Shaping an antibody against a bacterial serine hydrolase

The target is a bacterial protein from the serine hydrolase family. The site spans a pair of strands, the helices nearby and several loops rich in charged residues.

Target sequence: MYLTRRIFLIHGWGGSPKNDWFPWAKEELSKSGFDVIVPEMPETNHPKIGLWTNKLKMVVGKPKRDDIFVGHSVGCQAILRYLETISDNVDKVVLIAPWWYLTLDKNEEQSDADPWLKADVDFDKVKSKANKFIAVFSDDDLYVPLQENGEFFKEKINPEILVENKMGHFTESDGVNKIPFLTKLVKQSFN

The starting binder is an antibody Fv: VH: EVQLVQSGAEVKKPGESLRISCKGSGYTSTKYYIEWVRQMPGKGLEWMGDIKLLNSYTTYSPSFQGHVTISADKSISTAYLQWSSLKASDTAMYYCARADIGEPSQAEYWGQGTLVTVSS VL: DIVMTQTPLSLPVTPGEPASISCKSSQSKNGIPTTFNQLTWYLQKPGQSPQLLIYWVDDRFSGVPDRFSGSGSGTDFTLKISRVEAEDVGVYYCQNSQGRPLTFGQGTKLEIK

The two are predicted to dock like this:
Amino acid sequence: MYLTRRIFLIHGWGGSPKNDWFPWAKEELSKSGFDVIVPEMPETNHPKIGLWTNKLKMVVGKPKRDDIFVGHSVGCQAILRYLETISDNVDKVVLIAPWWYLTLDKNEEQSDADPWLKADVDFDKVKSKANKFIAVFSDDDLYVPLQENGEFFKEKINPEILVENKMGHFTESDGVNKIPFLTKLVKQSFN
Amino acid sequence: EVQLVQSGAEVKKPGESLRISCKGSGYTSTKYYIEWVRQMPGKGLEWMGDIKLLNSYTTYSPSFQGHVTISADKSISTAYLQWSSLKASDTAMYYCARADIGEPSQAEYWGQGTLVTVSS
Amino acid sequence: DIVMTQTPLSLPVTPGEPASISCKSSQSKNGIPTTFNQLTWYLQKPGQSPQLLIYWVDDRFSGVPDRFSGSGSGTDFTLKISRVEAEDVGVYYCQNSQGRPLTFGQGTKLEIK
């Protein structure tokens, strides 16, 4: 019996299912036979930990051992904080531009970011909830310092780390409307 | 069809300035990088740096930082490599190459090369 | 910076025989241990600009014959030619394509002996 595997794509700050690379990813991964779910996260311009983790709980329902999660920016944190709350395990988590250190150039952005930067997560518990973690950074991301975040995630969850070049913050405004390597990362788990 | 056409060969003396160009055609997007690669006579390829046409974000190899300037005029799909004061050791072939954003980020299209000769 | 070390630097081959080129990357200079998955191979034929052969370690670029294959993981990568043909003569370069600086290996000159 073959069940369609689910992929949850969680957009970032100020994002939606209709911008950046999310439309491309939904189309390409659906062609590969996945059930691709791209929820519209609440209050995307002022993201709140509680609202985003609760949205994930509602959308995922009962987590499945073969579920796949792909997050972008703050969406990565939402996934990790969601995983802390579940008892079942999932398969793979792909974190695109994840952060625990953030370079911001506006005071209002800092006040929205502070709860995400300061609220703790039990990373040992999170690490136990997925078979594989992959973290992807870009060498020209002006928001996510590579050194600090790479070292942080290596220590906390020891993911497979990929460093891309020329992808900025993986946004439409940086020229990114598709991420072809994502297809490769998602599919590798079937051998 | 995407093409990169570089400016012609240059013969210069030490201390002179120089700007060479790389003009793209067959595309209208600015969602790509132009990379500059040096090949000294009889030697291998050396990545010098790149520029993102969309916003002119420029990165240099540490070996070339402060020695060359990479710039672009996206209105004419052209990238530039510039020296304020050439040295004899700058004698080399210089290639430009294009790497698209959101594709596999490697140089798919290459210019024909610009030979720069610096001698007294 | 990531250093790419190719071996051998000179590779004389009899036509029809296989060839193998090794490319080894250094550790990340940022101190972050990374999985190195974006390795690129180029061929520069005599008197020509470089041309793309393999990207993402093992994906052949359009039009590249299937006698070319890439493999590897971590810091160790290999380009193989199952049966060398005369048109394969040139210098082969690996390149770190995963993070800046996008350093090249020293090159491997493939020659017909």
């Amino acid at each position: 019996m073959y069940l369609t595997r689910r992929i949850f794509l969680i957009h970032g700050w100020g994002g939606s299912p209709k911008n950046d690379w999310f439309p491309w990813a939904k189309e390409e991964l659906s062609k590969s036979g996945f059930d691709v779910i791209v929820p519209e996260m609440p209050e995307t311009n002022h993201p709140k930990i509680g609202l985003w983790t609760n949205k994930l709980k509602m959308v995922v329902g009962k987590p499945k051992r073969d579920d796949i999660f792909v997050g972008h920016s703050v969406g990565c944190q939402a996934i990790l904080r969601y995983l802390e709350t579940i008892s079942d395990n999932v398969d793979k988590v792909v974190l695109i531009a994840p952060w625990w250190y953030l370079t911001l150039d506006k005071n209002e952005e800092q006040s929205d970011a502070d709860p995400w930067l300061k609220a703790d997560v039990d990373f040992d518990k999170v690490k136990s909830k997925a078979n594989k973690f992959i973290a992807v950074f870009s060498d020209d991301d002006l928001y996510v310092p590579l050194q600090e975040n790479g070292e942080f995630f290596k220590e906390k969850i020891n993911p497979e780390i990929l460093v891309e070049n020329k992808m900025g913050h993986f946004t439409e405004s940086d020229g990114v409307n598709k991420i072809p390597f994502l297809t490769k990362l998602v599919k590798q788990s079937f051998n | 069809e995407v093409q990169l056409v570089q400016s012609g060969a240059e013969v210069k003396k030490p201390g002179e300035s120089l700007r060479i160009s790389c003009k793209g055609s067959g595309y209208t997007s600015t969602k790509y990088y132009i990379e500059w690669v040096r090949q000294m006579p009889g030697k291998g390829l050396e990545w010098m740096g790149d520029i993102k046409l969309l916003n002119s974000y420029t990165t240099y190899s540490p070996s070339f930082q402060g020695h060359v300037t990479i710039s672009a005029d996206k209105s004419i799909s052209t990238a530039y490599l510039q020296w304020s004061s050439l040295k004899a050791s700058d004698t080399a072939m210089y290639y430009c190459a294009r790497a698209d954003i959101g594709e596999p980020s490697q140089a798919e299209y290459w210019g024909q090369g610009t030979l720069v000769t610096v001698s007294s | 910076d990531i250093v790419m070390t190719q071996t051998p630097l000179s590779l004389p081959v009899t036509p029809g025989e296989p060839a193998s080129i090794s490319c080894k990357s250094s550790q990340s200079k940022n101190g972050i241990p990374t999985t190195f998955n974006q390795l690129t191979w180029y061929l520069q034929k005599p008197g020509q600009s470089p041309q793309l052969l393999i990207y993402w370690v093992d994906d052949r670029f359009s039009g590249v014959p299937d006698r070319f294959s890439g493999s590897g993981s971590g810091t160790d990568f290999t380009l193989k030619i199952s049966r060398v043909e005369a048109e394969d003569v040139g210098v082969y370069y690996c390149q770190n394509s995963q993070g800046r600086p996008l350093t090249f290996g020293q090159g491997t000159k493939l020659e017909i002996k």

Binder residues carry H: for the heavy chain or L: for the light chain, and target residues have no prefix. Numbering is sequential along each chain, with no antibody scheme applied. All structures and effects on binding are computed, and none has been tested in the lab.

Is the candidate with phenylalanine in place of H:Tyr33 predicted to bind worse than the starting design? No, it does better and becomes the best design so far. Losing the hydroxyl costs this CDR-H1 residue its hydrogen bond to Asp140, but the ring still rests against Lys166. Meanwhile, H:Asp50 gains a salt bridge to that lysine, which may more than repay the loss.

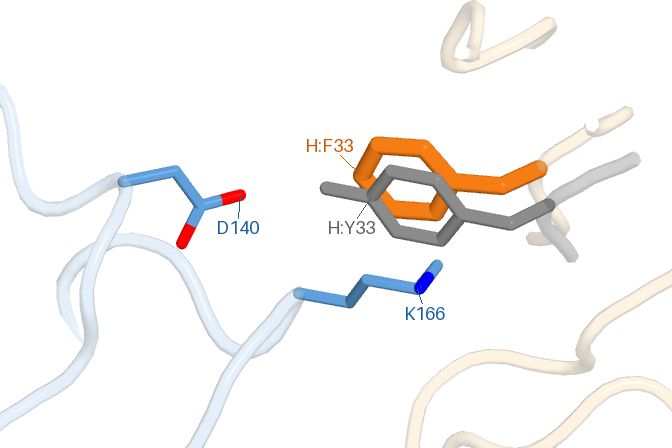
Phenylalanine in place of H:Tyr33 near Asp140 and Lys166, with the old side chain gray, the new one orange and target residues blue. Throughout, dashed lines are the polar contacts of just the one model drawn; the text goes by what most predictions agree on, which may be fewer bonds.

Does serine in place of H:Asp50 improve the modeled fit? No, predicted binding is far worse, and the model cannot place the antibody reliably. Serine is short and neutral, so it cannot reproduce the salt bridge from CDR-H2 to Lys166. That charge pairing looks important, and the aspartate stays.

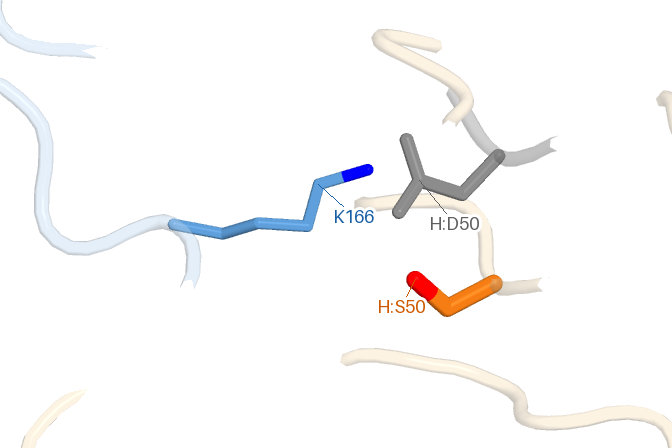
Serine in place of H:Asp50, shown with Lys166.

Phenylalanine in place of L:Ile32: keep or toss? Keep, since predicted binding improves. Isoleucine in this CDR-L1 position touches Leu146, Gln147, Gly150 and Ile161. The ring retains those neighbors and reaches Glu151 and Lys154, probably covering this patch between helix and strand more fully. Elsewhere, L:Trp56 gains a backbone hydrogen bond with Lys184.

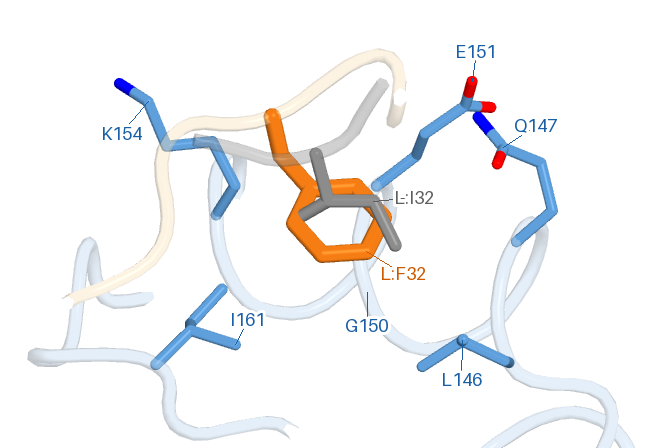
Phenylalanine in place of L:Ile32 among Leu146, Gln147, Gly150, Glu151, Lys154 and Ile161.

Is the candidate with leucine in place of L:Trp56 predicted to be the better binder? No, it is much worse, with no dependable bound arrangement. The CDR-L2 tryptophan lies against Pro180, Phe181 and Lys184. Leucine is also hydrophobic, but presumably too small to substitute for that broad, flat ring, so tryptophan remains.

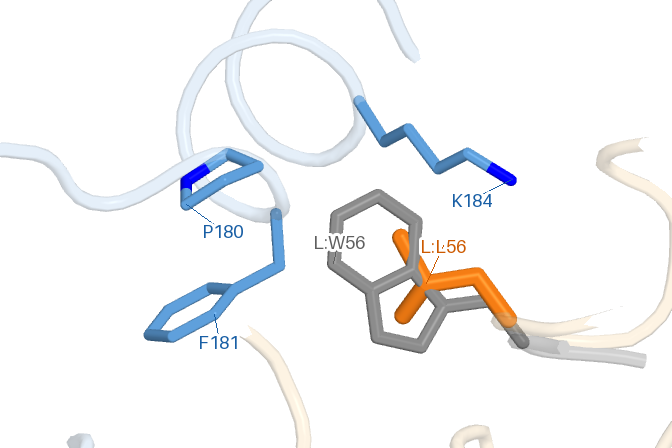
Leucine in place of L:Trp56, shown with Pro180, Phe181 and Lys184.

Is phenylalanine in place of L:Gly99 expected to weaken binding? Yes, and the edit is dropped. The CDR-L3 glycine only grazes Asp139, Val163, Glu164 and Asn165, yet the ring finds no lasting contact at all. L:Gln38 gains a hydrogen bond, while L:Gln98 loses its packing on Val163, L:Arg100 its backbone hydrogen bond with Asp139, and H:Glu35 its salt bridge to Lys166. The ring seems to unsettle its surroundings for little return.

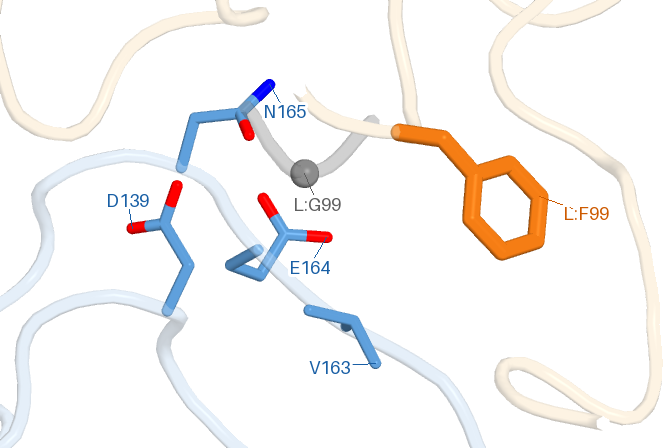
Phenylalanine in place of L:Gly99 near Asp139, Val163, Glu164 and Asn165.

Does asparagine in place of H:Gly102 make a better interface? No, predicted binding is about the same, and glycine stays. Where this CDR-H3 glycine brushes Met167, Lys178 and Pro180, asparagine hydrogen bonds to Asn177 and the Lys178 backbone. However, H:Glu103 loses its salt bridge to Lys178 and H:Ile101 its contact with Val176, so gains and losses may cancel.

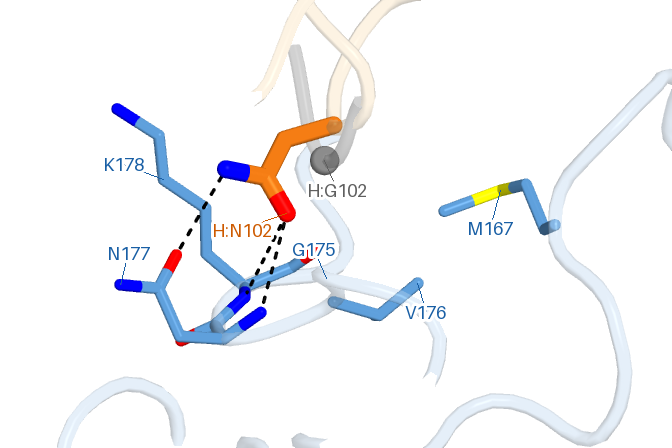
Asparagine in place of H:Gly102 beside Met167, Gly175, Val176, Asn177 and Lys178.

Lysine in place of L:Gly31: keep or toss? Keep, as the model favors it. Glycine hardly meets Gln147 and Glu151, whereas lysine makes a backbone hydrogen bond with the first and lies against the second. L:Asn30 also bonds to Gln147, and L:Arg100 gains a salt bridge to Asp140. A positive side chain plausibly suits the acidic Glu151, although no salt bridge appears between them.

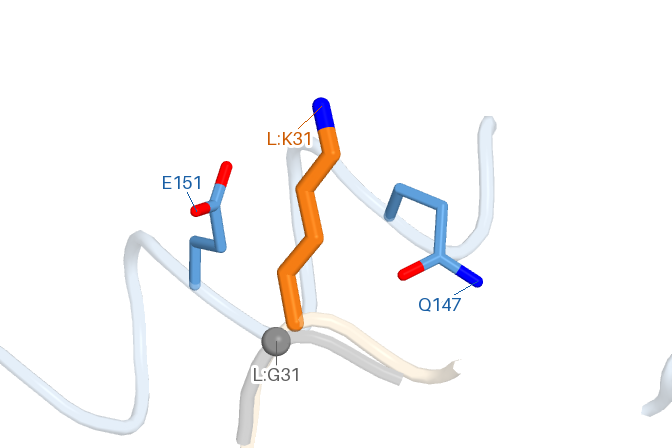
Lysine in place of L:Gly31 next to Gln147 and Glu151.

Does valine in place of L:Thr34 give the better predicted binder? No, the two are comparable, and threonine is retained. Trading a hydroxyl for a methyl turns a glancing touch on Ile161 and Val163 into real packing. That suits these nonpolar strand residues, but apparently adds too little to matter.

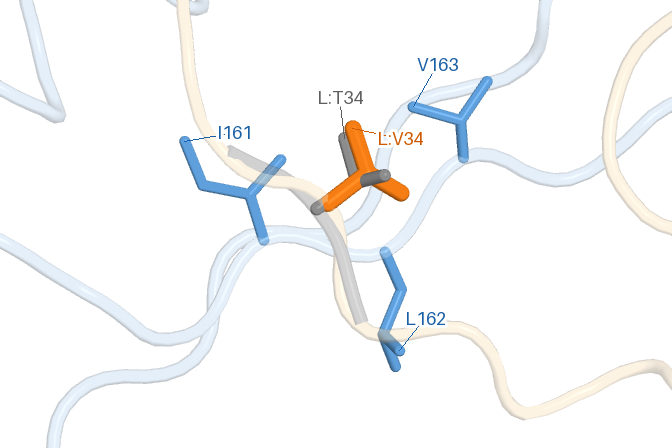
Valine in place of L:Thr34 beside Ile161, Leu162 and Val163.

Is the candidate with tyrosine in place of L:Phe32 predicted to bind worse than the best design so far? Yes, far worse, so it is discarded. The antibody shifts, and the ring keeps Leu146 and Ile161 but trades Gln147, Gly150 and Lys154 for Val163. New hydrogen bonds form elsewhere, while heavy chain packing on Lys166 and Val176 is lost. The patch that accepts isoleucine and phenylalanine may have no room or partner for a hydroxyl.

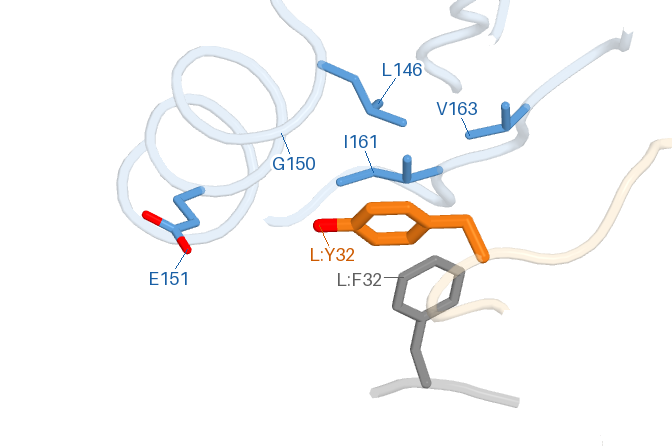
Tyrosine in place of L:Phe32 with Leu146, Gly150, Glu151, Ile161 and Val163, the old binder laid onto the new pose.

Does leucine in place of H:Phe33 improve the fit? No, predicted binding worsens, and phenylalanine stays. Both touch Lys166, but with leucine H:Glu35 loses its hold on that residue, and H:Lys52 swaps its salt bridge from Asp174 to Asp140. A flat ring may support the lysine's long carbon chain better than a branched side chain does.

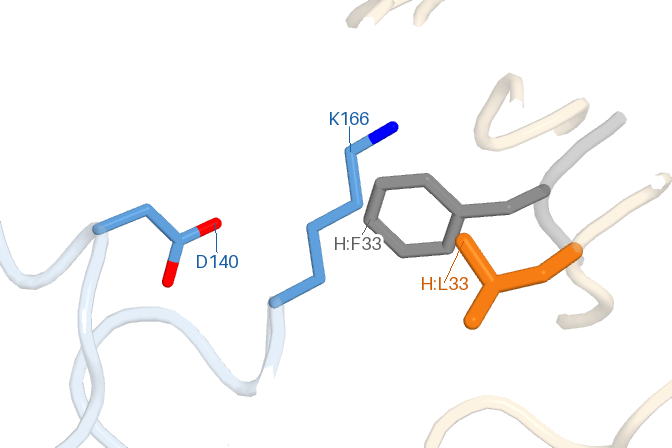
Leucine in place of H:Phe33 near Asp140 and Lys166.

Histidine in place of H:Asp50, together with valine in place of H:Gly102: keep or toss? Toss, because predicted binding worsens. Histidine hydrogen bonds to Asn165 instead of pairing with Lys166, and valine settles against Val176, Lys178 and Pro180. The antibody shifts, and the salt bridges from H:Glu35 to Lys166 and H:Lys52 to Asp174 disappear. Losing the aspartate is a plausible cause, given the serine result, but the two edits cannot be separated here.

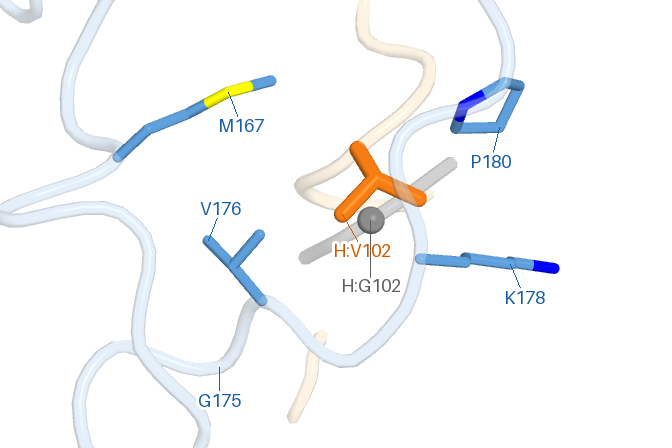
Valine in place of H:Gly102 with Met167, Gly175, Val176, Lys178 and Pro180.

Is the candidate with tryptophan in place of H:Lys52 predicted to be the better binder? No, it fares far worse and yields no trustworthy pose. The CDR-H2 lysine forms a salt bridge with Asp174 and hydrogen bonds to its backbone. A bulky, neutral ring is probably a poor match for this acidic spot, and lysine is kept.

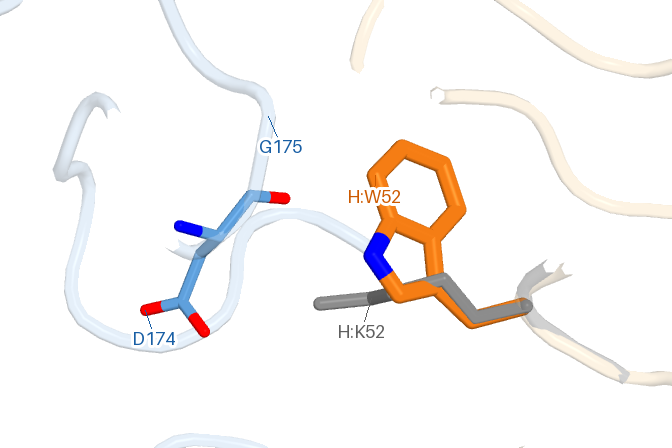
Tryptophan in place of H:Lys52 near Asp174 and Gly175, the variant laid onto the earlier design's pose.

Is asparagine in place of H:Lys31 expected to weaken binding? Yes, by a large margin, so the edit is left behind. Both side chains touch Gly175 from CDR-H1, and asparagine even adds a hydrogen bond to its backbone. The contacts do not explain the drop, though losing a positive charge near Glu172 and Asp174 could contribute.

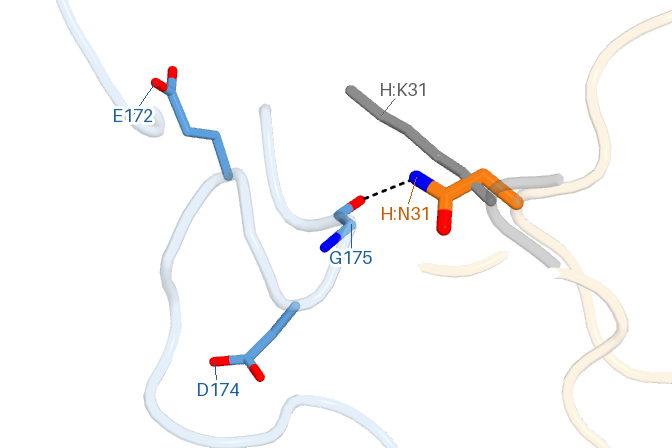
Asparagine in place of H:Lys31 beside Glu172, Asp174 and Gly175.

Do leucine in place of L:Gly99 and glycine in place of L:Arg100 together improve the interface? Yes, predicted binding improves, and both are carried forward. Leucine packs against Val163, which phenylalanine did not manage. Removing arginine sacrifices salt bridges to Asp139 and Asp140, but also takes a positive charge away from Lys166. The heavy chain adjusts too: H:Lys31 pairs with Glu172 and H:Lys52 bonds to the Lys166 backbone, while the salt bridges from H:Glu35 to Lys166 and H:Lys52 to Asp174 are lost. New packing and relief of repulsion could both help, but neither edit can be credited alone.

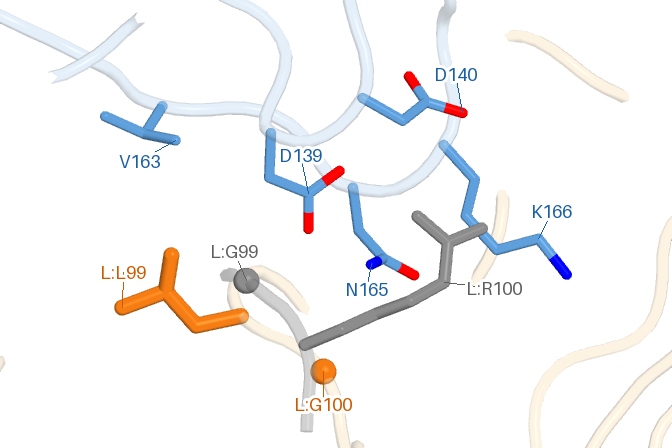
Leucine in place of L:Gly99 and glycine in place of L:Arg100, with Asp139, Asp140, Val163, Asn165 and Lys166.

Asparagine in place of H:Gly102, now on this updated design: keep or toss? Toss, since predicted binding worsens. It again reaches Asn177 and Lys178 with hydrogen bonds that glycine lacks, so the contacts offer no clear reason. An edit that is neutral in one design can evidently be costly in another.

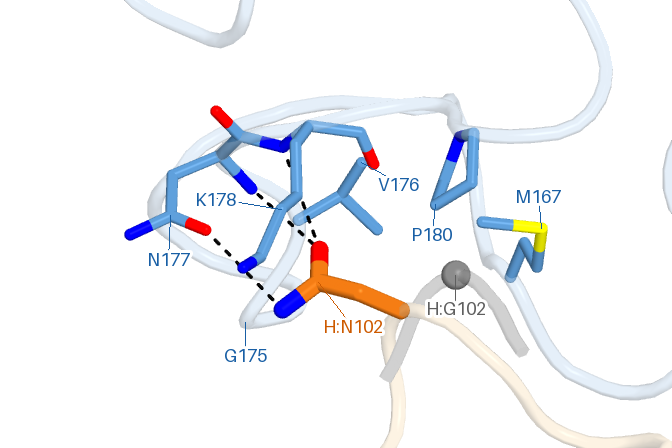
Asparagine in place of H:Gly102 with Met167, Gly175, Val176, Asn177, Lys178 and Pro180.

The best design overall carries H:Phe33, L:Lys31, L:Phe32, L:Leu99 and L:Gly100. It has a confidently modeled interface and is predicted to bind far better than the start.

Final sequence: VH: EVQLVQSGAEVKKPGESLRISCKGSGYTSTKYFIEWVRQMPGKGLEWMGDIKLLNSYTTYSPSFQGHVTISADKSISTAYLQWSSLKASDTAMYYCARADIGEPSQAEYWGQGTLVTVSS VL: DIVMTQTPLSLPVTPGEPASISCKSSQSKNKFPTTFNQLTWYLQKPGQSPQLLIYWVDDRFSGVPDRFSGSGSGTDFTLKISRVEAEDVGVYYCQNSQLGPLTFGQGTKLEIK

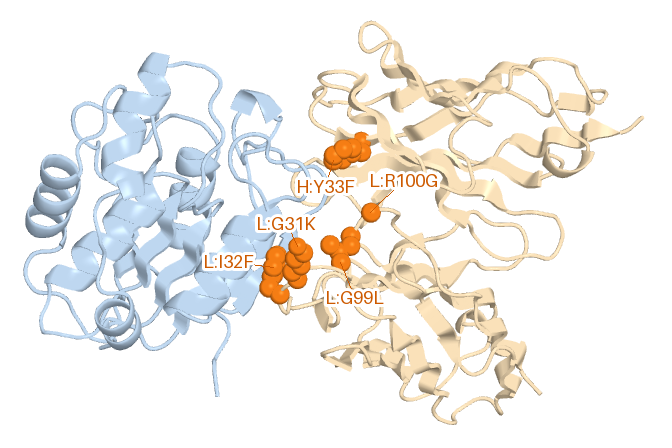
The whole final complex, with the target pale blue, the binder pale orange and side chains that differ from the start as orange spheres.

The predictions favor aromatic rings at key packing sites: L:Phe32 between the Leu146 helix and Ile161, L:Trp56 over Pro180 and Phe181, and H:Phe33 against Lys166. They favor a negative partner for Lys166 at H:Asp50, lysines at H:31 and H:52 facing the acidic loop region around Glu172 and Asp174, and lysine at L:31 by Gln147 and Glu151. In CDR-L3, they prefer leucine on Val163 paired with glycine at L:100. The modeled interface also includes backbone pairing between L:Thr35 and Ile161, and salt bridges from L:Asp58 and L:Asp59 to Lys184, though no edit tests these.

The same predictions argue against a hydroxyl on the rings at L:32 or H:33, leucine at H:33 or L:56, phenylalanine at L:99 beside the original arginine, and removing the charges at H:31, H:50 or H:52. Glycine remains the choice at H:102, where extra hydrogen bonds bring no predicted benefit.